# Shaping a helical minibinder against a Dps family protein

An exposed isoleucine, set among charged side chains and small alanines, marks the helical surface explored here. The target is a Dps family protein from Microcella, and the binder is a 63-residue miniprotein with two helices.

Target sequence: MATVTAAPQGAKTAELTKGVAAHLTPVVIDLMALAVEGKQAHWHVRGVNFMPVHELLDALVDHAREFSDLAAERIVTLGQPLDARVATIGATTTVPAVSEGFQSTDALVAEVIAGIDATLVTLRSAIDELDEIDPVSQDLAIAITAALEKDRWFLFAHIAA

Starting binder: QRLTPAERAREWALLRAHYQEKSGHLQFIYDLAVQQGDTANADETFEWMRKARARFERDYAAA

Modelled complex:
């Protein structure tokens, strides 16, 4: 990065950074929820293709945790707080809970894919909104989207006919 | 405001690097959407690709 931007110029700069926080915070929340639900699935998957699905779910969890940190750090480095405490995640995430207990591979993969899809809806909205607000934050959302599409593709390949 | 040749070259390199990374991610999303027959996602991603190219060309011309 060549030139550091000048010091914030009053309310306009604050409104820009608040816009980033508004559109990336739901991304952080969904990614954290996705990591939790993905790990639950990772522990409880049984059946055909157990080992590759078990490992893919754990890779998804690692990706989701890493991406949530990158998105959250973008928000705070711009000077804005966020609220991603456990109660807030539970109240506001769009990621559905996976089923309790042991489940077949196909069932849990389908449920985790639904969680990825919910997160992708949130990401696509952020990409649209951030285009006018902050292309750097948009770049991050696009990178996360590409990575989650790849995870989705690998998981879907295990249940495709 | 007048950039030295070295400063201008650095500016152009940074612009290219940002565009290349973004374009690579968008291309992957687009190609996968097309492969899956997801025309809505493909159309949306193509629009993002068009906007990213336009911004790169505008910023490159201004540097």
């Amino acid at each position: 990065m060549a030139t550091v931007t000048a010091a914030p110029q009053g309310a306009k700069t604050a409104e820009l950074t608040k816009g980033v926080a508004a559109h990336l915070t739901p991304v952080v929340i969904d990614l954290m929820a996705l990591a939790v639900e993905g790990k639950q699935a990772h522990w409880h998957v049984r059946g055909v293709n157990f080992m590759p699905v078990h490992e893919l779910l754990d890779a998804l969890v690692d990706h989701a945790r890493e991406f949530s940190d990158l998105a959250a750090e973008r928000i705070v480095t711009l000077g804005q707080p966020l609220d991603a405490r456990v109660a807030t995640i539970g109240a506001t995430t769009t990621v559905p809970a996976v089923s309790e207990g042991f489940q077949s591979t196909d069932a849990l993969v389908a449920e985790v894919i639904a969680g990825i899809d919910a997160t992708l809806v949130t990401l696509r909205s952020a990409i649209d909104e951030l285009d006018e607000i902050d292309p750097v934050s948009q770049d991050l959302a696009i990178a996360i989207t590409a990575a989650l599409e790849k995870d989705r593709w690998f998981l879907f390949a295990h249940i495709a006919a | 405001q007048r950039l030295t040749p070295a400063e201008r070259a650095r500016e152009w390199a940074l612009l290219r690097a940002h565009y290349q990374e973004k374009s690579g991610h968008l291309q992957f999303i687009y190609d996968l959407a097309v492969q899956q027959g997801d025309t809505a996602n493909a159309d949306e991603t193509f629009e993002w690709m068009r906007k990213a190219r336009a911004r790169f060309e505008r910023d490159y011309a201004a540097a």

Every structure and outcome below comes from computed prediction, and nothing is measured. Each mutant is compared with the parent sequence, meaning the best design up to that point. Substitutions are always in the binder, and residues numbered above 100 always belong to the target.

## Mutant 1

If we change phenylalanine 28 to glutamine and glutamate 44 to aspartate, should we expect the binder to improve?

Result: No, expect a decline. Phe28, on the first helix, lies against the target's Ala146 and Lys150, whereas glutamine only hydrogen-bonds to the Ala146 backbone. On the second helix, Glu44 sits near the like-charged Asp128, and the shorter aspartate makes no lasting contact. Losing the ring's packing is a plausible cost, though either substitution could contribute.

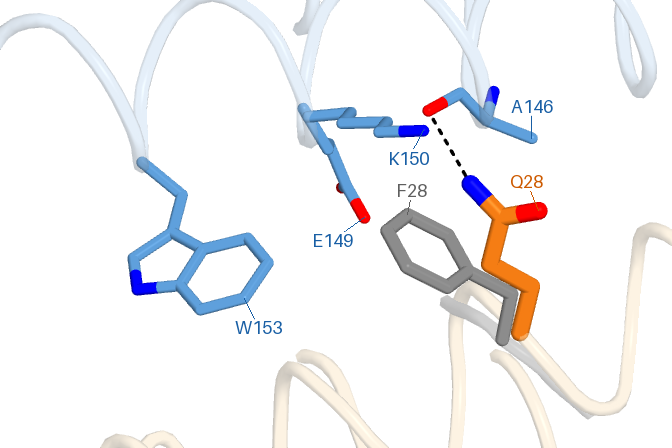
Phenylalanine 28 to glutamine near Ala146, Glu149, Lys150 and Trp153, with the old side chain gray, the new one orange and target residues blue. These views use one predicted model apiece and draw its polar contacts as dashes; the text goes by what most predictions agree on, which may be fewer bonds.

## Mutant 2

If we change glutamate 11 to methionine and arginine 55 to glutamine, would predicted binding suffer?

Result: Yes, severely, and the binder can no longer be placed reliably. Glu11 has no regular partner on the target, while Arg55, on the second helix, rests against Pro135. Shortening that side chain and removing its charge beside an acidic surface is the likelier cause.

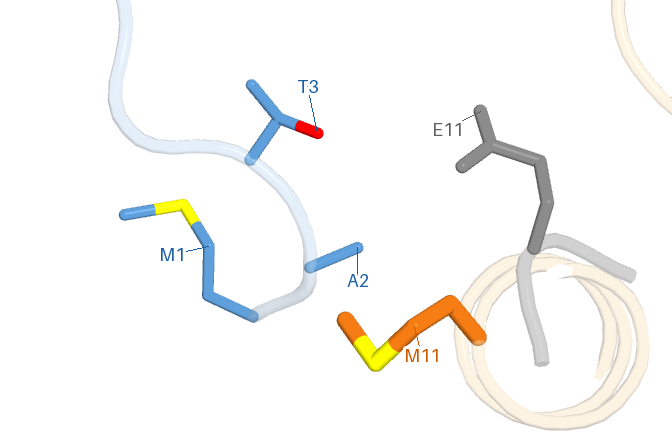
Glutamate 11 to methionine, overlaid on the parent's pose, with the target's Met1, Ala2 and Thr3.

## Mutant 3

Does changing glutamate 21 to arginine, lysine 22 to arginine and histidine 25 to lysine enhance predicted affinity?

Result: No, it is diminished. Position 21 stays out of the interface. Arg22 reproduces the lysine's hydrogen bond to Gln138, salt bridge to Asp139 and packing on Ile142. His25 covers Ala143 and Ala146, but Lys25 reaches only Ala143, suggesting that a ring covers this flat patch better than a flexible chain.

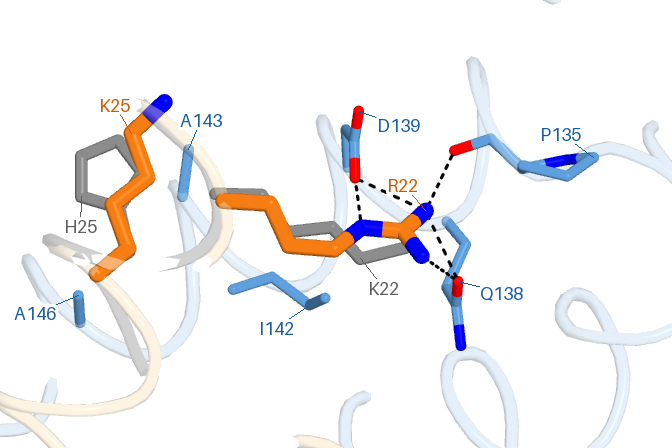
Lysine 22 to arginine and histidine 25 to lysine, with Gln138, Asp139, Ile142, Ala143 and Ala146.

## Mutant 4

Gain, loss or no change from tryptophan 48 to tyrosine and lysine 51 to arginine?

Result: A large predicted loss, leaving no trustworthy complex. Trp48, on the second helix, lies against Arg124 and Ile127 and hydrogen-bonds to Asp128, while Lys51 only grazes Asp131. Tyrosine is also aromatic, but its smaller ring may be unable to combine that packing with the hydrogen bond.

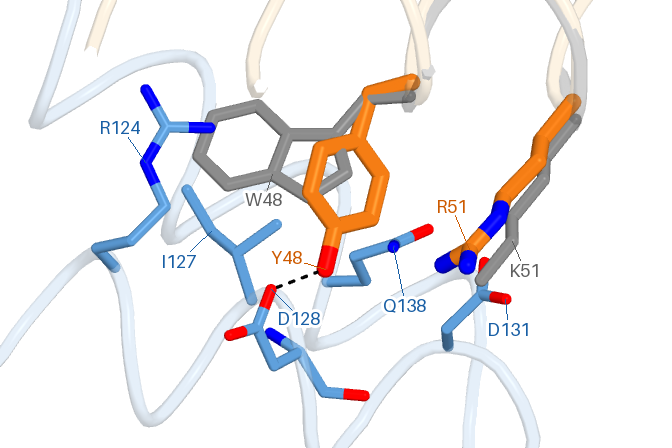
Tryptophan 48 to tyrosine and lysine 51 to arginine, with Arg124, Ile127, Asp128 and Asp131.

## Mutant 5

Should we expect improvement from changing phenylalanine 28 to tyrosine and tryptophan 48 to serine?

Result: No, expect a steep decline, with no dependable binding position. Serine is far too small to span Arg124 and Ile127 as the tryptophan does. Tyrosine keeps the ring that meets Ala146 and Lys150 and adds a hydroxyl, whose effect cannot be judged separately.

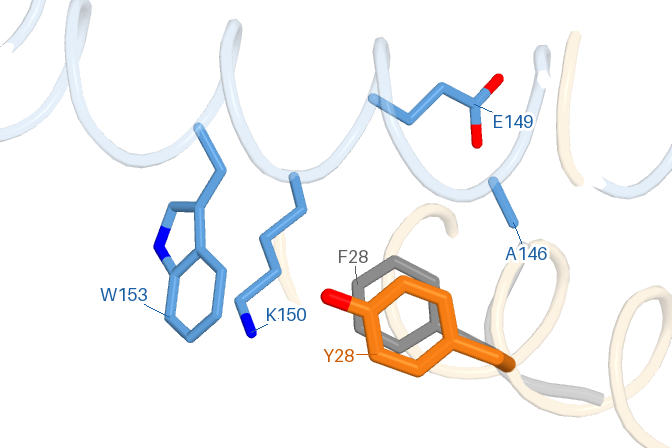
Phenylalanine 28 to tyrosine beside Ala146, Glu149, Lys150 and Trp153.

## Mutant 6

Would predicted binding suffer if we changed leucine 32 to phenylalanine and arginine 55 to phenylalanine?

Result: Yes, badly, and the binder's placement becomes uncertain. Leu32, late in the first helix, touches Glu149 and Trp153, where a rigid ring might fit poorly. Phe55 could in principle pack against Pro135, but it offers no positive charge to the acidic residues nearby.

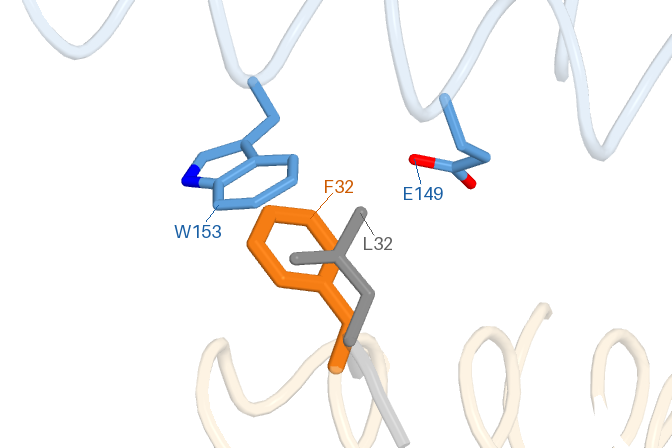
Leucine 32 to phenylalanine, overlaid on the parent's pose, beside Glu149 and Trp153.

## Mutant 7

Is predicted affinity enhanced by leucine 26 to isoleucine, phenylalanine 28 to leucine and lysine 51 to asparagine?

Result: No, it is greatly diminished, and no convincing complex emerges. Leu26 normally meets Ile142, Phe28 covers Ala146 and Lys150, and Lys51 brushes Asp131. The first two substitutions stay hydrophobic, so shape may matter here, although the lost charge at 51 could also be responsible.

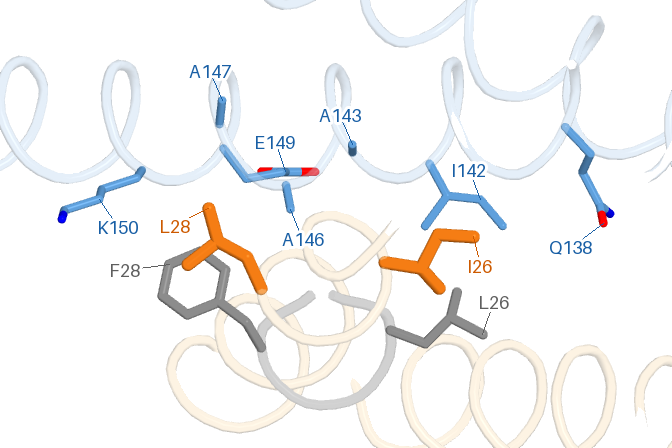
Leucine 26 to isoleucine and phenylalanine 28 to leucine, overlaid on the parent's pose, near Ile142, Ala146 and Lys150.

## Mutant 8

Gain, loss or no change from glutamate 11 to arginine, glutamine 36 to glutamate and glutamate 44 to glutamine?

Result: A predicted gain, and this mutant becomes the parent sequence. Gln44 replaces a negative charge near Asp128 with a neutral amide that hydrogen-bonds to both Arg124 and Asp128. Glu36 turns a glancing contact with Arg152 into a salt bridge, though it lies near the like-charged Glu149. Position 11 remains unengaged. Elsewhere, Phe28 picks up Glu149 and Leu32 leaves Trp153. Relieving repulsion at 44 is an attractive explanation, but it is not tested alone.

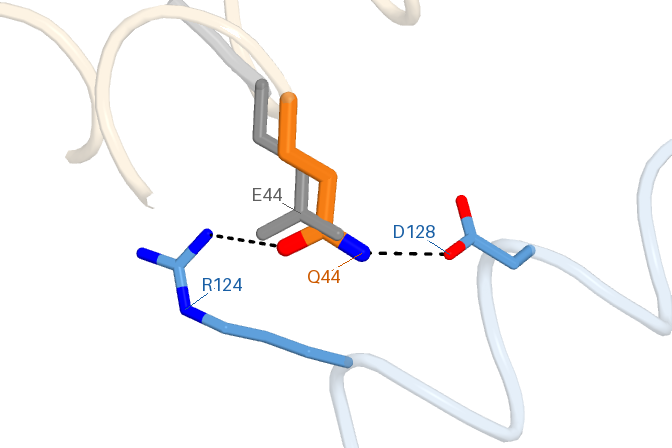
Glutamate 44 to glutamine beside Arg124 and Asp128.

## Mutant 9

If we change tryptophan 12 to arginine and isoleucine 29 to leucine, should we expect improvement?

Result: Yes, improvement is expected, and both substitutions are carried forward. Neither residue at 12 holds a contact with the target. Leu29 keeps the isoleucine's packing on Thr145 and Ala146 and extends it to Glu149, perhaps because leucine branches farther from the backbone. The gain comes even though Phe28 loses Glu149 and the Glu36 salt bridge to Arg152 disappears.

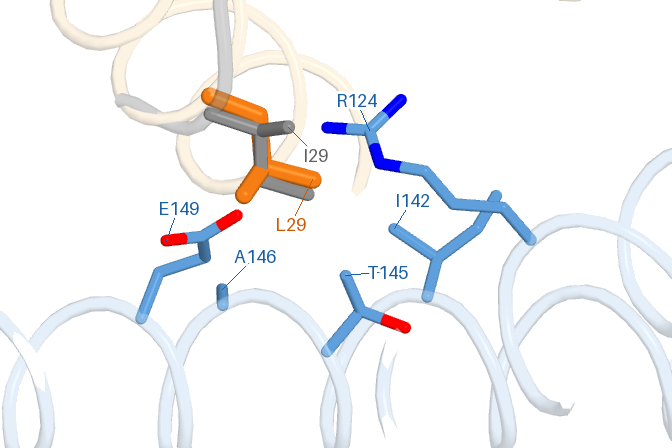
Isoleucine 29 to leucine near Ile142, Thr145, Ala146 and Glu149.

## Mutant 10

Would predicted binding suffer from leucine 26 to arginine and arginine 55 to methionine?

Result: Yes, heavily, with no reliable arrangement of the complex. In this parent, Arg55 forms a salt bridge and a backbone hydrogen bond with Asp131 as well as touching Pro135. Methionine cannot supply those polar interactions. Arg26 also puts a charge where leucine meets the hydrophobic Ile142, so both substitutions are suspect.

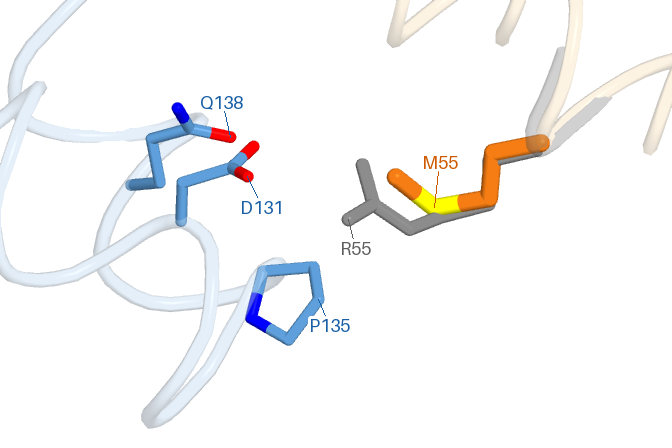
Arginine 55 to methionine, overlaid on the parent's pose, with Asp131, Pro135 and Gln138.

## Mutant 11

Does changing leucine 14 to glutamate and glutamate 47 to aspartate enhance predicted affinity?

Result: No, it is comparable, and the parent sequence stays. Neither position engages the target before or after. The salt bridge that the parent's Lys51 makes with Asp131 drops out, apparently at little cost.

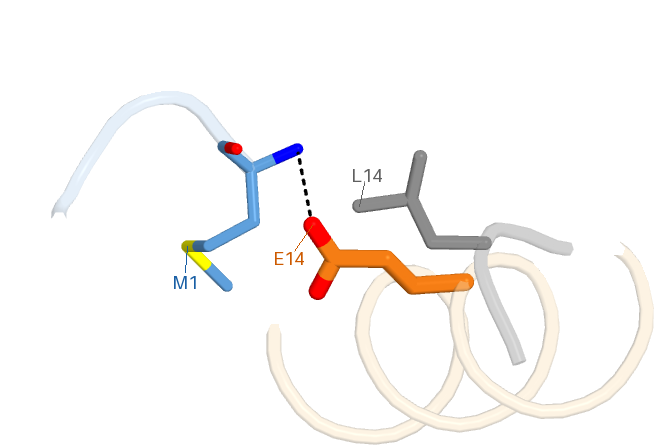
Leucine 14 to glutamate, with the target's Met1.

## Mutant 12

Gain, loss or no change from threonine 4 to serine and arginine 50 to valine?

Result: No meaningful change is predicted, so neither is kept. Position 4, in the opening loop, and position 50, on the second helix, have no steady partners in either version. Lys51 again lets go of Asp131, suggesting that this salt bridge is dispensable.

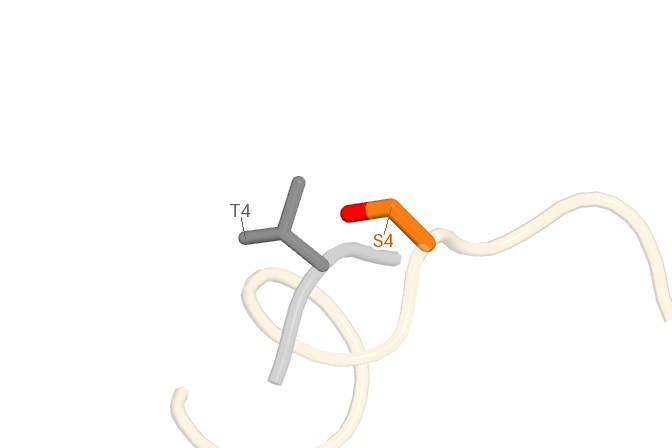
Threonine 4 to serine, with no target residue near enough to draw.

## Mutant 13

Should we expect improvement from changing lysine 22 to arginine and glutamine 44 to arginine?

Result: No, expect a decline. Arg22 keeps the Asp139 salt bridge, touches Ile142 and hydrogen-bonds to the Pro135 backbone instead of Gln138. Arg44 gives up the glutamine's hydrogen bonds and brings a positive charge close to Arg124. Nearby, Asn41 swaps packing on Arg124 for a hydrogen bond, Thr45 loses its bond to Arg124, and Trp48 loses packing on Asp128. With opposite target charges flanking position 44, either charge there probably meets some repulsion.

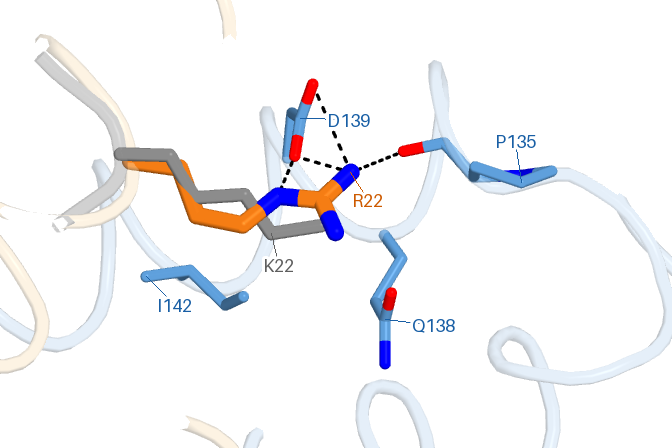
Lysine 22 to arginine among Pro135, Gln138, Asp139 and Ile142.

## Mutant 14

If we change glutamate 36 to arginine and lysine 51 to isoleucine, would predicted binding suffer?

Result: Yes, sharply, and the binder has no well-defined placement. Arginine would end the repulsion between Glu36 and Glu149, but could introduce another with Arg152. Isoleucine cannot form the Lys51 salt bridge to Asp131, yet mutants 11 and 12 lose that bridge harmlessly. The contacts do not readily explain so large a drop.

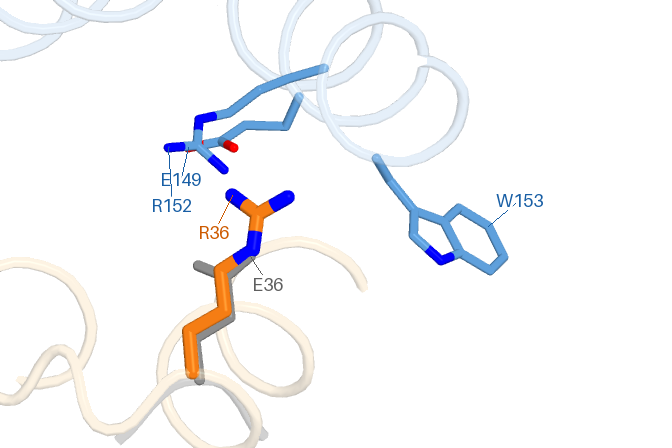
Glutamate 36 to arginine, overlaid on the parent's pose, near Glu149, Arg152 and Trp153.

## Mutant 15

Is predicted affinity enhanced by alanine 9 to valine, glutamine 20 to lysine and alanine 63 to valine?

Result: No, it is comparable, and the parent sequence is retained. Positions 9 and 20 are on the first helix and 63 ends the chain. None has a lasting target contact, so the added bulk and charge presumably have little to act on.

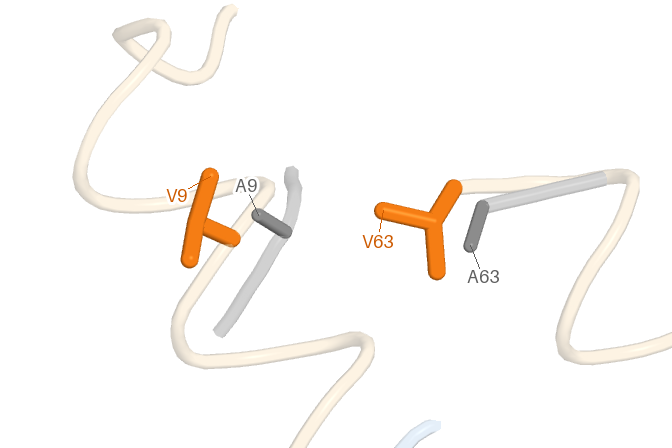
Alanine 9 to valine and alanine 63 to valine, with no target residue close enough to show.

## Mutant 16

Gain, loss or no change from histidine 25 to phenylalanine and tryptophan 48 to glycine?

Result: A large predicted loss, with no credible complex. Glycine removes the whole side chain that lies across Arg124, Ile127 and Asp128, and it tends to destabilize helices. That could mask whatever phenylalanine does in place of histidine over Ala143 and Ala146.

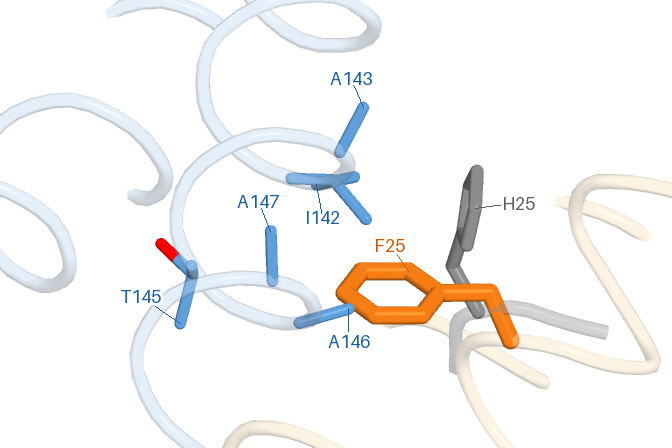
Histidine 25 to phenylalanine, overlaid on the parent's pose, near Ile142, Ala143 and Ala146.

## Mutant 17

If we change lysine 22 to methionine and leucine 32 to asparagine, should we expect improvement?

Result: Yes, improvement is expected, and this becomes the parent sequence. Met22 gives up the Asp139 salt bridge and the Gln138 hydrogen bond, and packs against Asp139 and Ile142. Asn32 replaces leucine's packing on Glu149 with a hydrogen bond. Phe28 regains Glu149, Glu36 no longer sits close to that residue, and Gln44 stops packing on Arg124. Each new side chain seems suited to its partner, nonpolar by Ile142 and polar by Glu149, but their contributions cannot be separated.

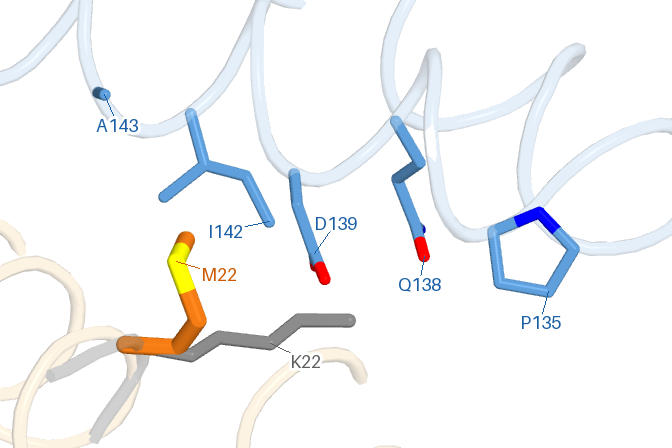
Lysine 22 to methionine beside Gln138, Asp139 and Ile142.

## Mutant 18

Would predicted binding suffer from methionine 22 to tyrosine, leucine 29 to isoleucine and lysine 51 to tyrosine?

Result: Yes, greatly, and the binding position becomes unreliable. A rigid tyrosine may not settle against Asp139 and Ile142 as methionine does. Ile29 reshapes the side chain facing Thr145, Ala146 and Glu149, and Tyr51 puts a bulky neutral ring where lysine pairs with Asp131. Any of these could contribute.

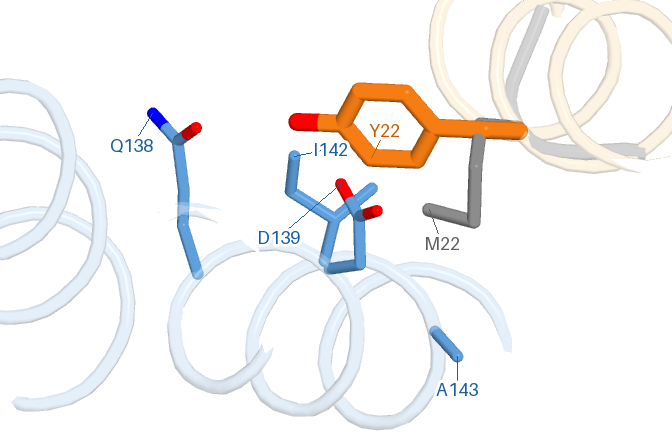
Methionine 22 to tyrosine, overlaid on the parent's pose, with Gln138, Asp139, Ile142 and Ala143.

## Mutant 19

Does changing histidine 18 to tyrosine and leucine 29 to isoleucine enhance predicted affinity?

Result: No, it is diminished. On the first helix, Tyr18 touches and hydrogen-bonds to Asp139 just as histidine does, and Ile29 keeps leucine's contacts with Thr145, Ala146 and Glu149. The unchanged partners leave the decline unexplained, although it agrees with mutant 9 in hinting that leucine fits better at 29.

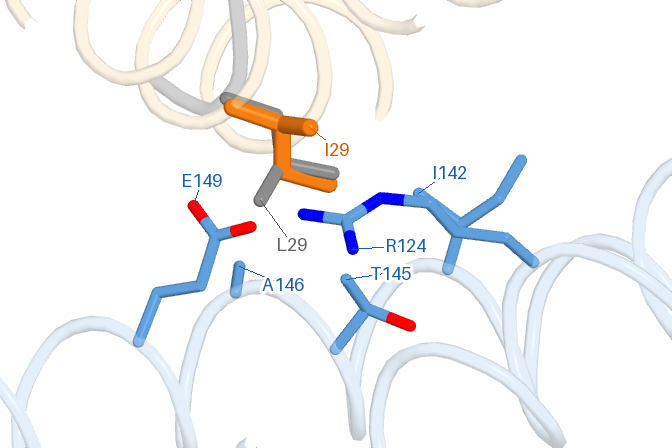
Leucine 29 to isoleucine near Ile142, Thr145, Ala146 and Glu149.

## What this target wants from a binder

The best design is mutant 17, which is predicted to be far better than the start and has a confidently modelled interface. It carries Arg11, Arg12, Met22, Leu29, Asn32, Glu36 and Gln44.

Final binder: QRLTPAERARRRALLRAHYQEMSGHLQFLYDNAVQEGDTANADQTFEWMRKARARFERDYAAA

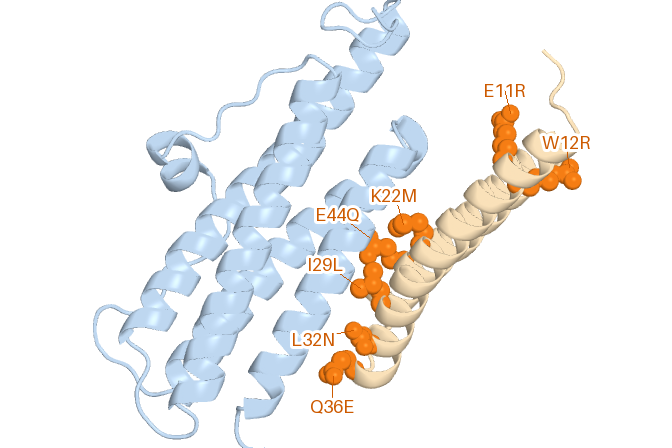
The final complex, with the target pale blue, the binder pale orange and side chains that differ from the start as orange spheres.

On the binder's first helix, the predictions favor close packing along the target's stretch from Ile142 to Ala146: flexible Met22, leucines at 26 and 29, and the rings of His25 and Phe28. Polar residues border this patch, with His18 bonding to Asp139 and Asn32 to Glu149.

On the second helix, they favor the broad ring of Trp48 across Arg124, Ile127 and Asp128, a neutral amide at 44 between opposite charges, and Arg55 reaching Asp131 and Pro135. Asn41 and Thr45 add contacts with Arg124. Lys51 is worth keeping too, since every mutant replacing it fares badly, even though its salt bridge seems optional.

Because substitutions always come in groups, these preferences remain inferences. The predictions argue against shrinking Trp48, replacing Phe28 or Arg55, charging positions 26 or 44, and putting bulky rings at 22 or 32. Substitutions confined to positions away from the interface offer no expected gain.